# A minibinder against a Povalibacter STAS/SEC14 domain protein

A phenylalanine at the start of a helix marks this site on the target, a STAS/SEC14 domain-containing protein from Povalibacter. Other aromatic residues lie nearby, with charged side chains around them. All structures and outcomes here are model predictions, and none has been checked by experiment.

Target sequence: MVSSSAETPPALSTTYRFAVEHKPGYVHISGSGTHSAEDLRRFLVDAGRAAAASRCDTVLLELNFTGGSLDFGSLYPIICERAADAKHFKRIAFVDVNPQHRVDRAEFVELAAIKLGVNVQRFQCVADAHRWLQA

Starting binder, 67 residues: MKLSSLSKEEIVEVIAIYLYLLLDADEAKEVVEEIIRFMKSGSGEFVDFAEDLFEYFKRKKRRKKRQ

Structure prediction before any mutation:
């Protein structure tokens, strides 16, 4: 439980976890749980809200979800619906730390988001994302 | 090439051919089946989805060729 005096909504499932860490120059937002379209959408909504509340335009998204990869068709509508809010951020780095997840899904998501105007880049590890966000 | 000039069925046919050339048969079949499911969902995003997916695999094939 990452509780402070904030009025952050409670966790809605036993497996979904959401954390925010304020770093110099960016906010580091991480999510974990079972890999599903529902929890991914939830994570992206929660992340957008937390980043906006932090008044930080530079964001690191760390995804640590279990289970298998999601379909291209399951991912695409989520990216489309989240892109409008994501366009307001100067830089978004994302890292999927689960090595079982297929790279082609992440590469497709990155391409789709970029075409929709999001300044996003994928990294293989948090350290590389950190360096890009500090540049 | 712009897929927006093709019917949805023609788009699936073009993408399926390309996927079978790029991927092994089992993986290509799985991806084609999800494209068909997306088409049948009636989403207004189908043409954009198909174009973006086609572009992704085109870029990936070019990258493999240079390796």
């Amino acid at each position: 439980m990452v509780s402070s005096s904030a009025e952050t909504p409670p966790a809605l499932s036993t497996t979904y976890r959401f954390a925010v860490e304020h770093k110099p120059g960016y906010v580091h937002i991480s999510g974990s749980g079972t890999h599903s379209a529902e929890d991914l959408r939830r994570f992206l909504v929660d992340a957008g809200r937390a980043a906006a509340a932090s008044r930080c335009d530079t964001v690191l998204l760390e995804l640590n979800f279990t289970g298998g990869s999601l379909d291209f068709g399951s991912l695409y509508p989520i990216i489309c619906e989240r892109a409008a809010d994501a366009k307001h951020f100067k830089r978004i780095a994302f890292v999927d730390v689960n090595p079982q997840h297929r790279v082609d899904r992440a590469e497709f998501v990155e391409l789709a988001a970029i075409k929709l105007g999001v300044n996003v880049q994928r990294f293989q590890c948090v350290a590389d994302a950190h360096r890009w966000l500090q540049a | 090439m712009k897929l927006s000039s093709l019917s949805k069925e023609e788009i699936v046919e073009v993408i399926a051919i390309y996927l079978y050339l790029l991927l092994d048969a089992d993986e290509a079949k799985e991806v084609v089946e999800e494209i068909i499911r997306f088409m049948k969902s009636g989403s207004g995003e189908f043409v954009d989805f198909a174009e973006d997916l086609f572009e992704y695999f085109k870029r990936k094939k070019r990258r493999k060729k240079r390796q």

The binder presents its second and third helices to that phenylalanine, target Phe72, and to target Tyr76 and Phe108. Each variant is made from the reference, meaning the best design so far, and compared with it. Mutated residues are always the binder's, and their contact partners are the target's.

## Along target Tyr76

The first variant combines Glu45→Tyr and Asp52→His. Glu45 rests against Cys80, while Asp52 hydrogen-bonds to Tyr76 and forms a salt bridge with Lys115. The pair is predicted to be severely damaging. No reliable bound arrangement emerges, so the cause is unclear, and the starting design remains the reference.

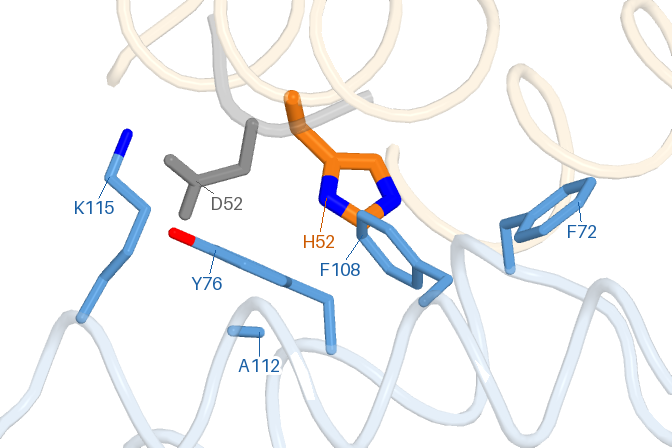
Asp52→His overlaid on the reference pose near target Tyr76, Phe108 and Lys115, with the old side chain gray, the new one orange and target residues blue. These views use one predicted model apiece and draw its polar contacts as dashes; a bond that most other predictions lack is treated as absent in the text.

Glu45→Tyr is next paired with Asp48→Ser, replacing the glutamate on Cys80 and an aspartate that only grazes Tyr76. Predicted affinity is higher, and this becomes the reference. Tyr45 lies across Tyr76, Pro77 and Cys80, and Ser48 hydrogen-bonds to Tyr76, although binder Glu55 loses its salt bridge to Lys115. A broad ring and a small polar neighbor plausibly suit this uncharged patch better than two carboxylates.

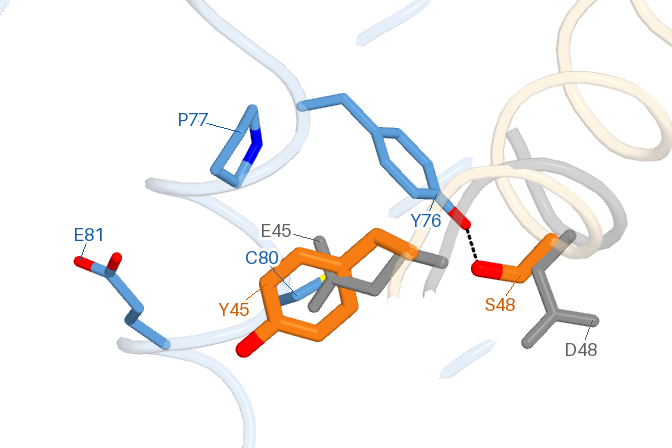
Glu45→Tyr and Asp48→Ser beside target Tyr76, Pro77, Cys80 and Glu81.

## Around target Phe72

Glu34→Arg comes with Phe57→Asn. Glu34 hydrogen-bonds to the backbone of Phe72 and Gly73 and pairs with Arg105, despite lying near the acidic Asp71; Phe57 contacts Phe72. Computed binding goes down sharply, and the model cannot place the binder with confidence. Reversing the charge beside Arg105 or removing a ring from Phe72 could each be responsible.

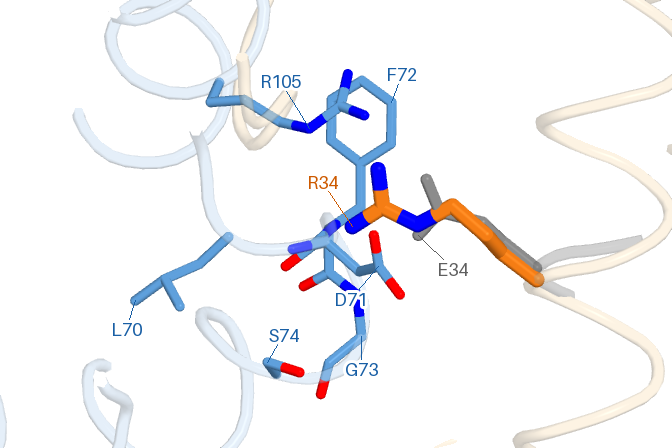
Glu34→Arg overlaid on the reference pose near target Asp71, Phe72, Gly73 and Arg105.

Glu34→Ala and Phe49→Met alter the same glutamate and a ring that sits among Phe72, Gly73, Tyr76 and Phe108. The result is computed to be highly unfavorable. Ala34 makes no lasting contact and Met49 reaches only Tyr76, so the likely cost is shared between lost polar anchoring and lost central packing.

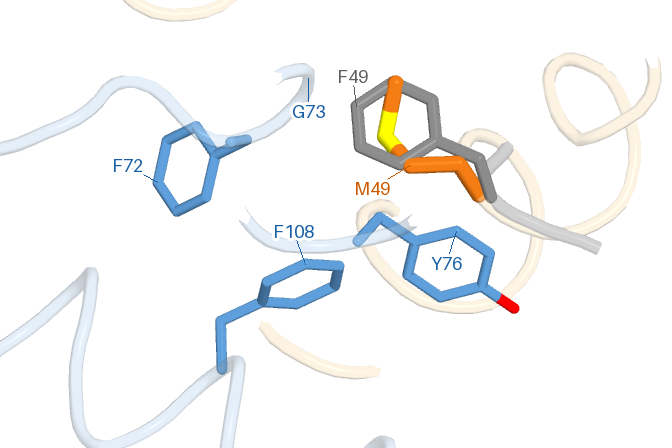
Phe49→Met among target Phe72, Gly73, Tyr76 and Phe108.

Phe49→Tyr and Leu53→Phe enlarge two residues that both touch Phe72 and Phe108. Predicted affinity is much lower. Both keep their partners, so the contacts explain little, though binder Glu34 loses its hydrogen bond to Gly73. The extra bulk or a buried hydroxyl may disturb a close fit.

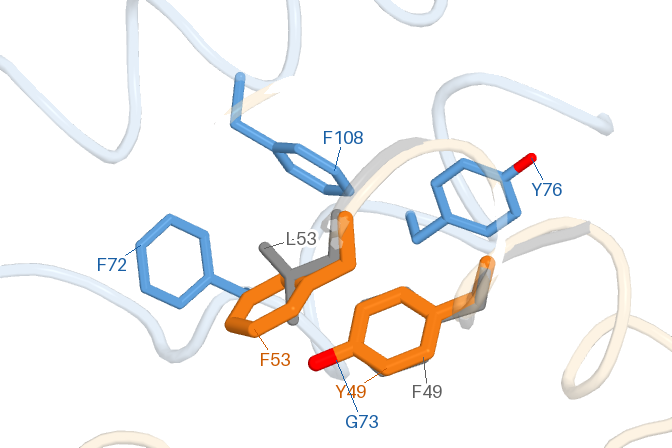
Phe49→Tyr and Leu53→Phe against target Phe72, Gly73, Tyr76 and Phe108.

## The two ends of the binder's third helix

Glu55→Gln and Arg59→Ile remove opposite charges from residues that lean on Leu111. They are predicted to be tolerated, with no clear gain, and the reference stays. Gln55 hydrogen-bonds to Lys115 and Ile59 still meets Leu111, while binder Arg63 loses its salt bridge to Glu107. This edge seems to accept several kinds of side chain.

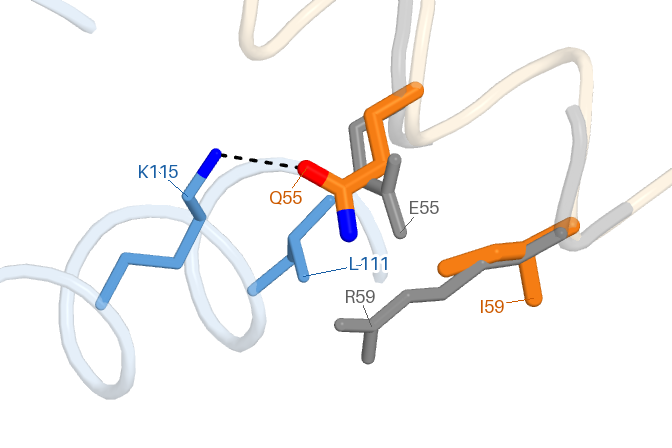
Glu55→Gln and Arg59→Ile near target Leu111 and Lys115.

Tyr45→Phe removes the hydroxyl from the ring covering Tyr76, Pro77 and Cys80, and Lys60→Asn replaces a lysine that just brushes Asp104. Computed binding goes down steeply, with no dependable pose. Tyr45 has no modelled hydrogen bond to lose, so the contacts do not account for so large a drop.

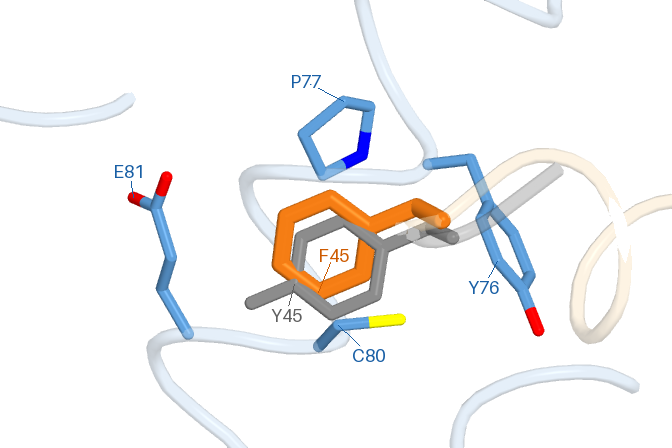
Tyr45→Phe overlaid on the reference pose beside target Tyr76, Pro77, Cys80 and Glu81.

## The groove between target Phe72 and Phe108

Leu53→Met is combined with Tyr56→Ile. Leu53 touches both phenylalanines, while Tyr56 lies along Asp104, Glu107, Phe108 and Leu111 and hydrogen-bonds to Glu107. The combination is predicted to be very damaging. Met53 keeps its partners, but Ile56 loses Asp104 and the hydrogen bond, and binder Glu30, Glu34 and Arg59 also shed contacts. A short, branched side chain probably cannot match tyrosine's reach or polar tip.

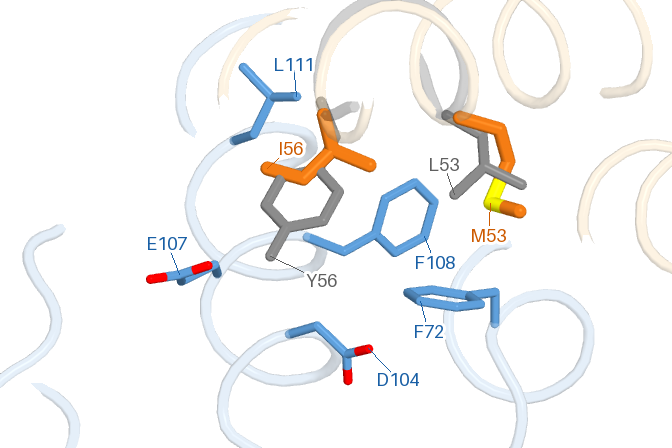
Leu53→Met and Tyr56→Ile near target Phe72, Asp104, Glu107, Phe108 and Leu111.

Glu34→Phe and Phe49→Lys replace the glutamate bonded to the target backbone and the ring in the aromatic cluster. Predicted affinity is far lower, and no convincing complex forms. Phenylalanine cannot make the glutamate's hydrogen bonds, and lysine would bring charge into a nonpolar hollow; either could explain the loss.

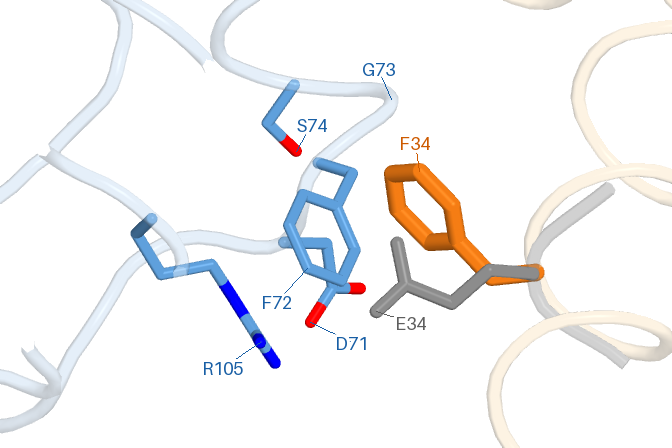
Glu34→Phe overlaid on the reference pose near target Asp71, Phe72, Gly73 and Arg105.

Val31→Ile accompanies Asp52→His. Val31 has no persistent contact, whereas Asp52 touches Tyr76 and Phe108, hydrogen-bonds to the former and pairs with Lys115. This variant is predicted to be advantageous and becomes the reference. Ile31 reaches Phe72, and His52 gives up the salt bridge but keeps the Tyr76 hydrogen bond and packs against Lys115 and Leu116. Elsewhere, binder Glu27 gains a salt bridge to Arg102, while Glu30 loses Arg105 and Glu34 loosens its hold on Phe72 and Gly73.

Added packing may outweigh these losses, though neither mutation can be credited alone. Tyr45 and His52 fared badly together in the first variant, so their value apparently depends on Ser48, Ile31 or both.

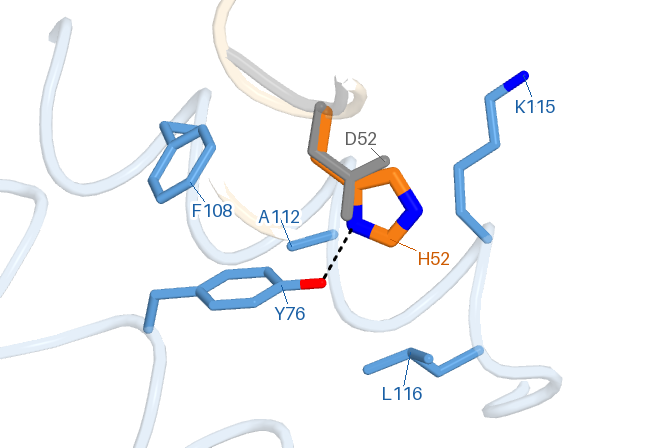
Asp52→His among target Tyr76, Phe108, Ala112, Lys115 and Leu116.

## The face bearing target Glu107 and Leu111

Tyr56→Phe removes the hydroxyl bonded to Glu107, and Arg66→Asn changes a residue with no regular target contact. Together they are computed to be unfavorable. Phe56 retains the packing and adds Phe72, while binder His52 shifts from Leu116 toward Phe108 and Ala112. The missing hydrogen bond is the likeliest cost.

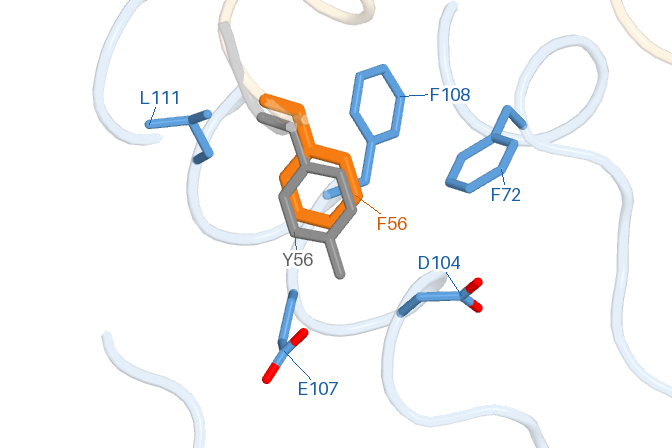
Tyr56→Phe near target Phe72, Asp104, Glu107, Phe108 and Leu111.

Tyr56→Phe appears again with Glu13→Arg, in the binder's first helix and away from the target. Predicted affinity is lower. Arg13 finds no partner, and Phe56 again touches Phe72 without bonding to Glu107. The repetition strengthens the case that the hydroxyl matters.

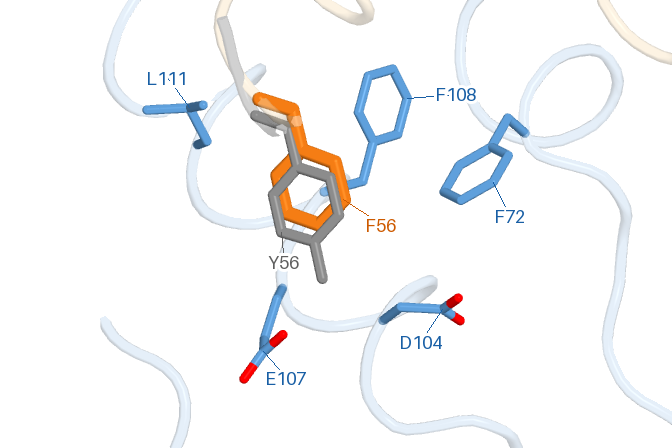
Tyr56→Phe with target Phe72, Glu107 and Phe108 among its neighbors.

Leu23→Ala shortens a loop residue outside the interface, and Arg59→Gln replaces an arginine resting on Leu111 near the like-charged Lys115. Computed binding goes down. Ala23 remains out of contact and Gln59 scarcely reaches Leu111. Since isoleucine was tolerated at position 59, the arginine's charge seems dispensable, and an effect of Ala23 on the binder's own fold is possible.

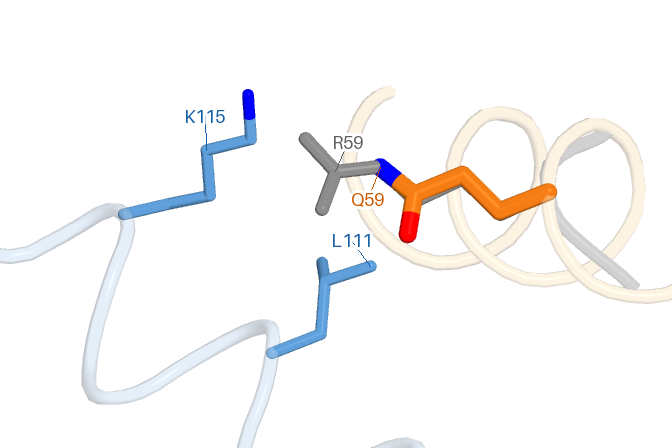
Arg59→Gln beside target Leu111 and Lys115.

Ile17→Val trims a first-helix residue that does not contact the target, while Tyr56→Phe again removes the bond to Glu107. This pairing is predicted to be strongly damaging. Phe56 makes the same contacts as before and Val17 makes none, so the interface does not explain the larger loss. Valine may weaken the binder's internal packing.

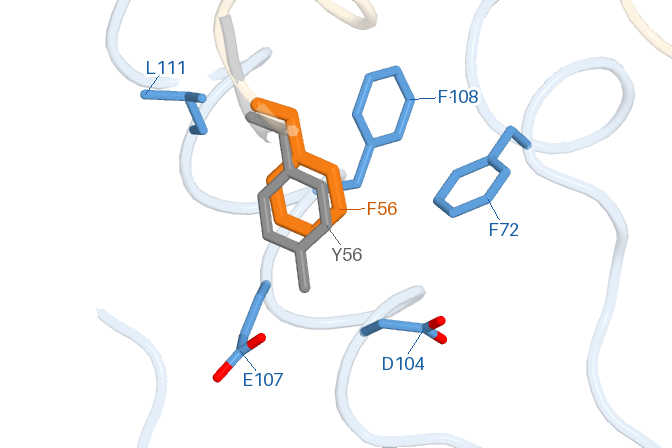
Tyr56→Phe amid target Asp104, Glu107, Phe108 and Leu111.

Glu55→Met and Arg59→Lys revisit the residues resting on Leu111. Predicted affinity is essentially unchanged, and the reference is kept. Met55 lies against Lys115, and Lys59 makes only glancing contact with Leu111. Close packing by residue 59 therefore appears optional, which also makes it a weak explanation for the glutamine variant's decline.

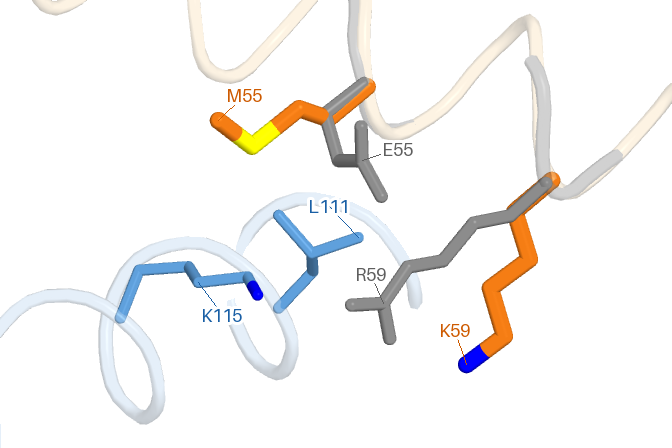
Glu55→Met and Arg59→Lys beside target Leu111 and Lys115.

## The aromatic center and its polar border

Phe38→Ser removes a ring lying over Gly73 and Pro77, and Leu53→Ile reshapes the residue between Phe72 and Phe108. The outcome is computed to be very unfavorable. Ser38 falls out of contact, while Ile53 keeps both partners. Uncovering the flat glycine and proline surface is a plausible cause, though isoleucine's branching may also fit the helix less well.

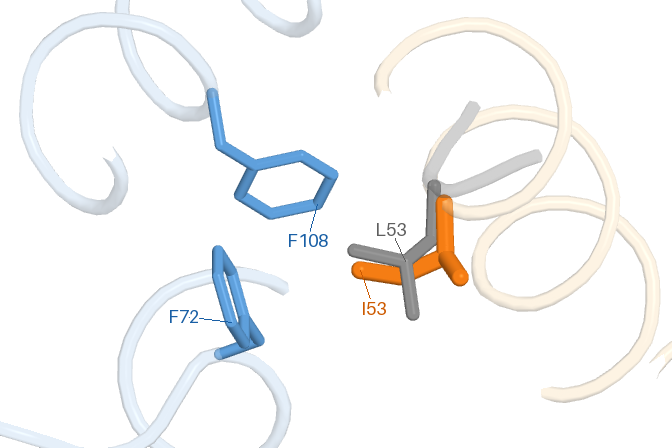
Leu53→Ile next to target Phe72 and Phe108.

Glu27→Asp shortens a side chain paired with Arg102 and close to Asp104, while Leu53→Glu changes the leucine that touches both phenylalanines. Computed binding goes down drastically, and the binder's position becomes uncertain. Burying a carboxylate against aromatic rings is the stronger suspect, but the shorter Asp27 could contribute.

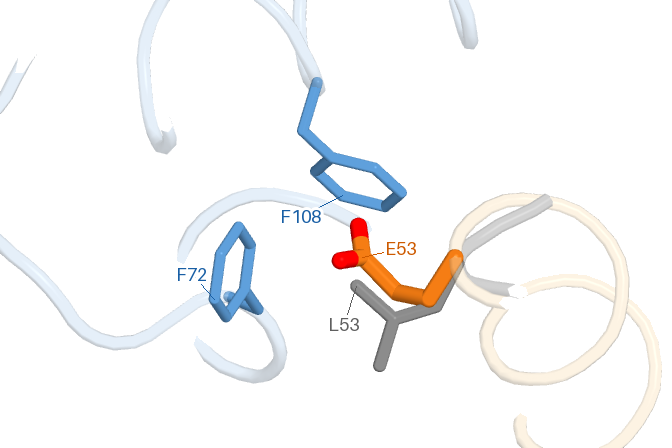
Leu53→Glu overlaid on the reference pose next to target Phe72 and Phe108.

Glu34→Leu and Tyr56→Leu replace the residues hydrogen-bonded to the Phe72 backbone and to Glu107, the former also paired with Arg105. Predicted affinity is much lower, with no trustworthy pose. Leucine can supply none of these polar interactions, which fits the declines seen in every other variant at either position.

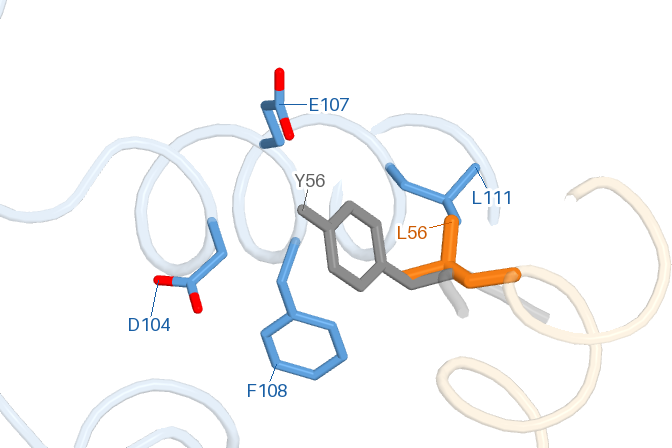
Tyr56→Leu overlaid on the reference pose near target Asp104, Glu107, Phe108 and Leu111.

Phe49→Leu replaces the ring among Phe72, Gly73, Tyr76 and Phe108, and Arg63→Phe replaces a salt-bridge partner of Glu107. The pair is predicted to be damaging. Leu49 keeps the aromatic partners but misses Gly73, Phe63 makes no stable contact, and binder His52 moves off Leu116. Less complete filling and the lost salt bridge may both count.

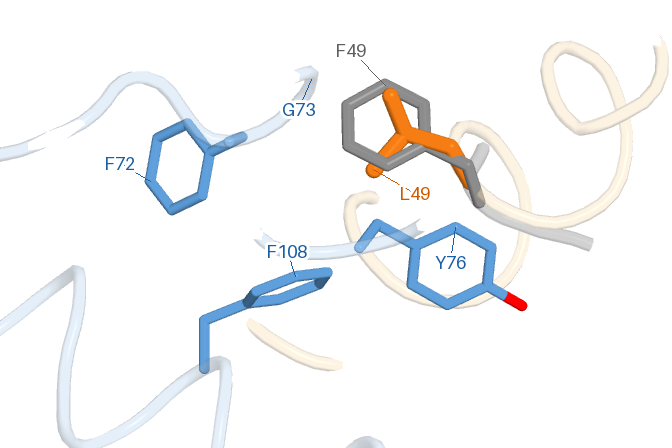
Phe49→Leu among target Phe72, Gly73, Tyr76 and Phe108.

## What the target favors

The best design overall carries Val31→Ile, Glu45→Tyr, Asp48→Ser and Asp52→His. Its predicted affinity is higher than that of the starting binder, and its interface is modelled with confidence.

Final binder: MKLSSLSKEEIVEVIAIYLYLLLDADEAKEIVEEIIRFMKSGSGYFVSFAEHLFEYFKRKKRRKKRQ

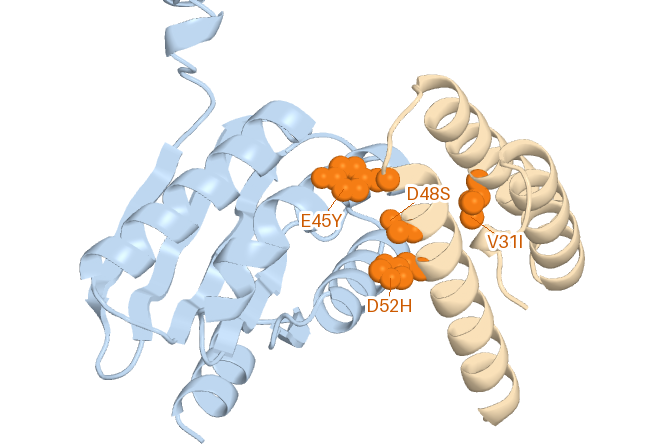
The final complex, with the target pale blue, the binder pale orange and side chains that differ from the start as orange spheres.

Because mutations come in pairs, preferences at single positions are inferences. The predictions favor a closely fitted nonpolar center, with binder Phe49 and Leu53 against target Phe72 and Phe108, Ile31 and Phe57 flanking target Phe72, and Phe38 covering target Gly73 and Pro77. Along target Tyr76, they favor binder Tyr45, a small polar Ser48 and His52, in combination with Ile31.

At the border, the predictions favor specific polar groups. Binder Glu34 meets the backbone of target Phe72, probably capping that helix, and pairs with target Arg105. Binder Tyr56 offers a ring to target Phe108 and a hydroxyl to target Glu107. Binder positions 55 and 59 allow the most freedom.

The changes to avoid, on these predictions, are charge or altered shape at binder positions 49 and 53, loss of the Glu34 carboxylate or the Tyr56 hydroxyl, and possibly the trimming of nonpolar residues that support the binder's fold.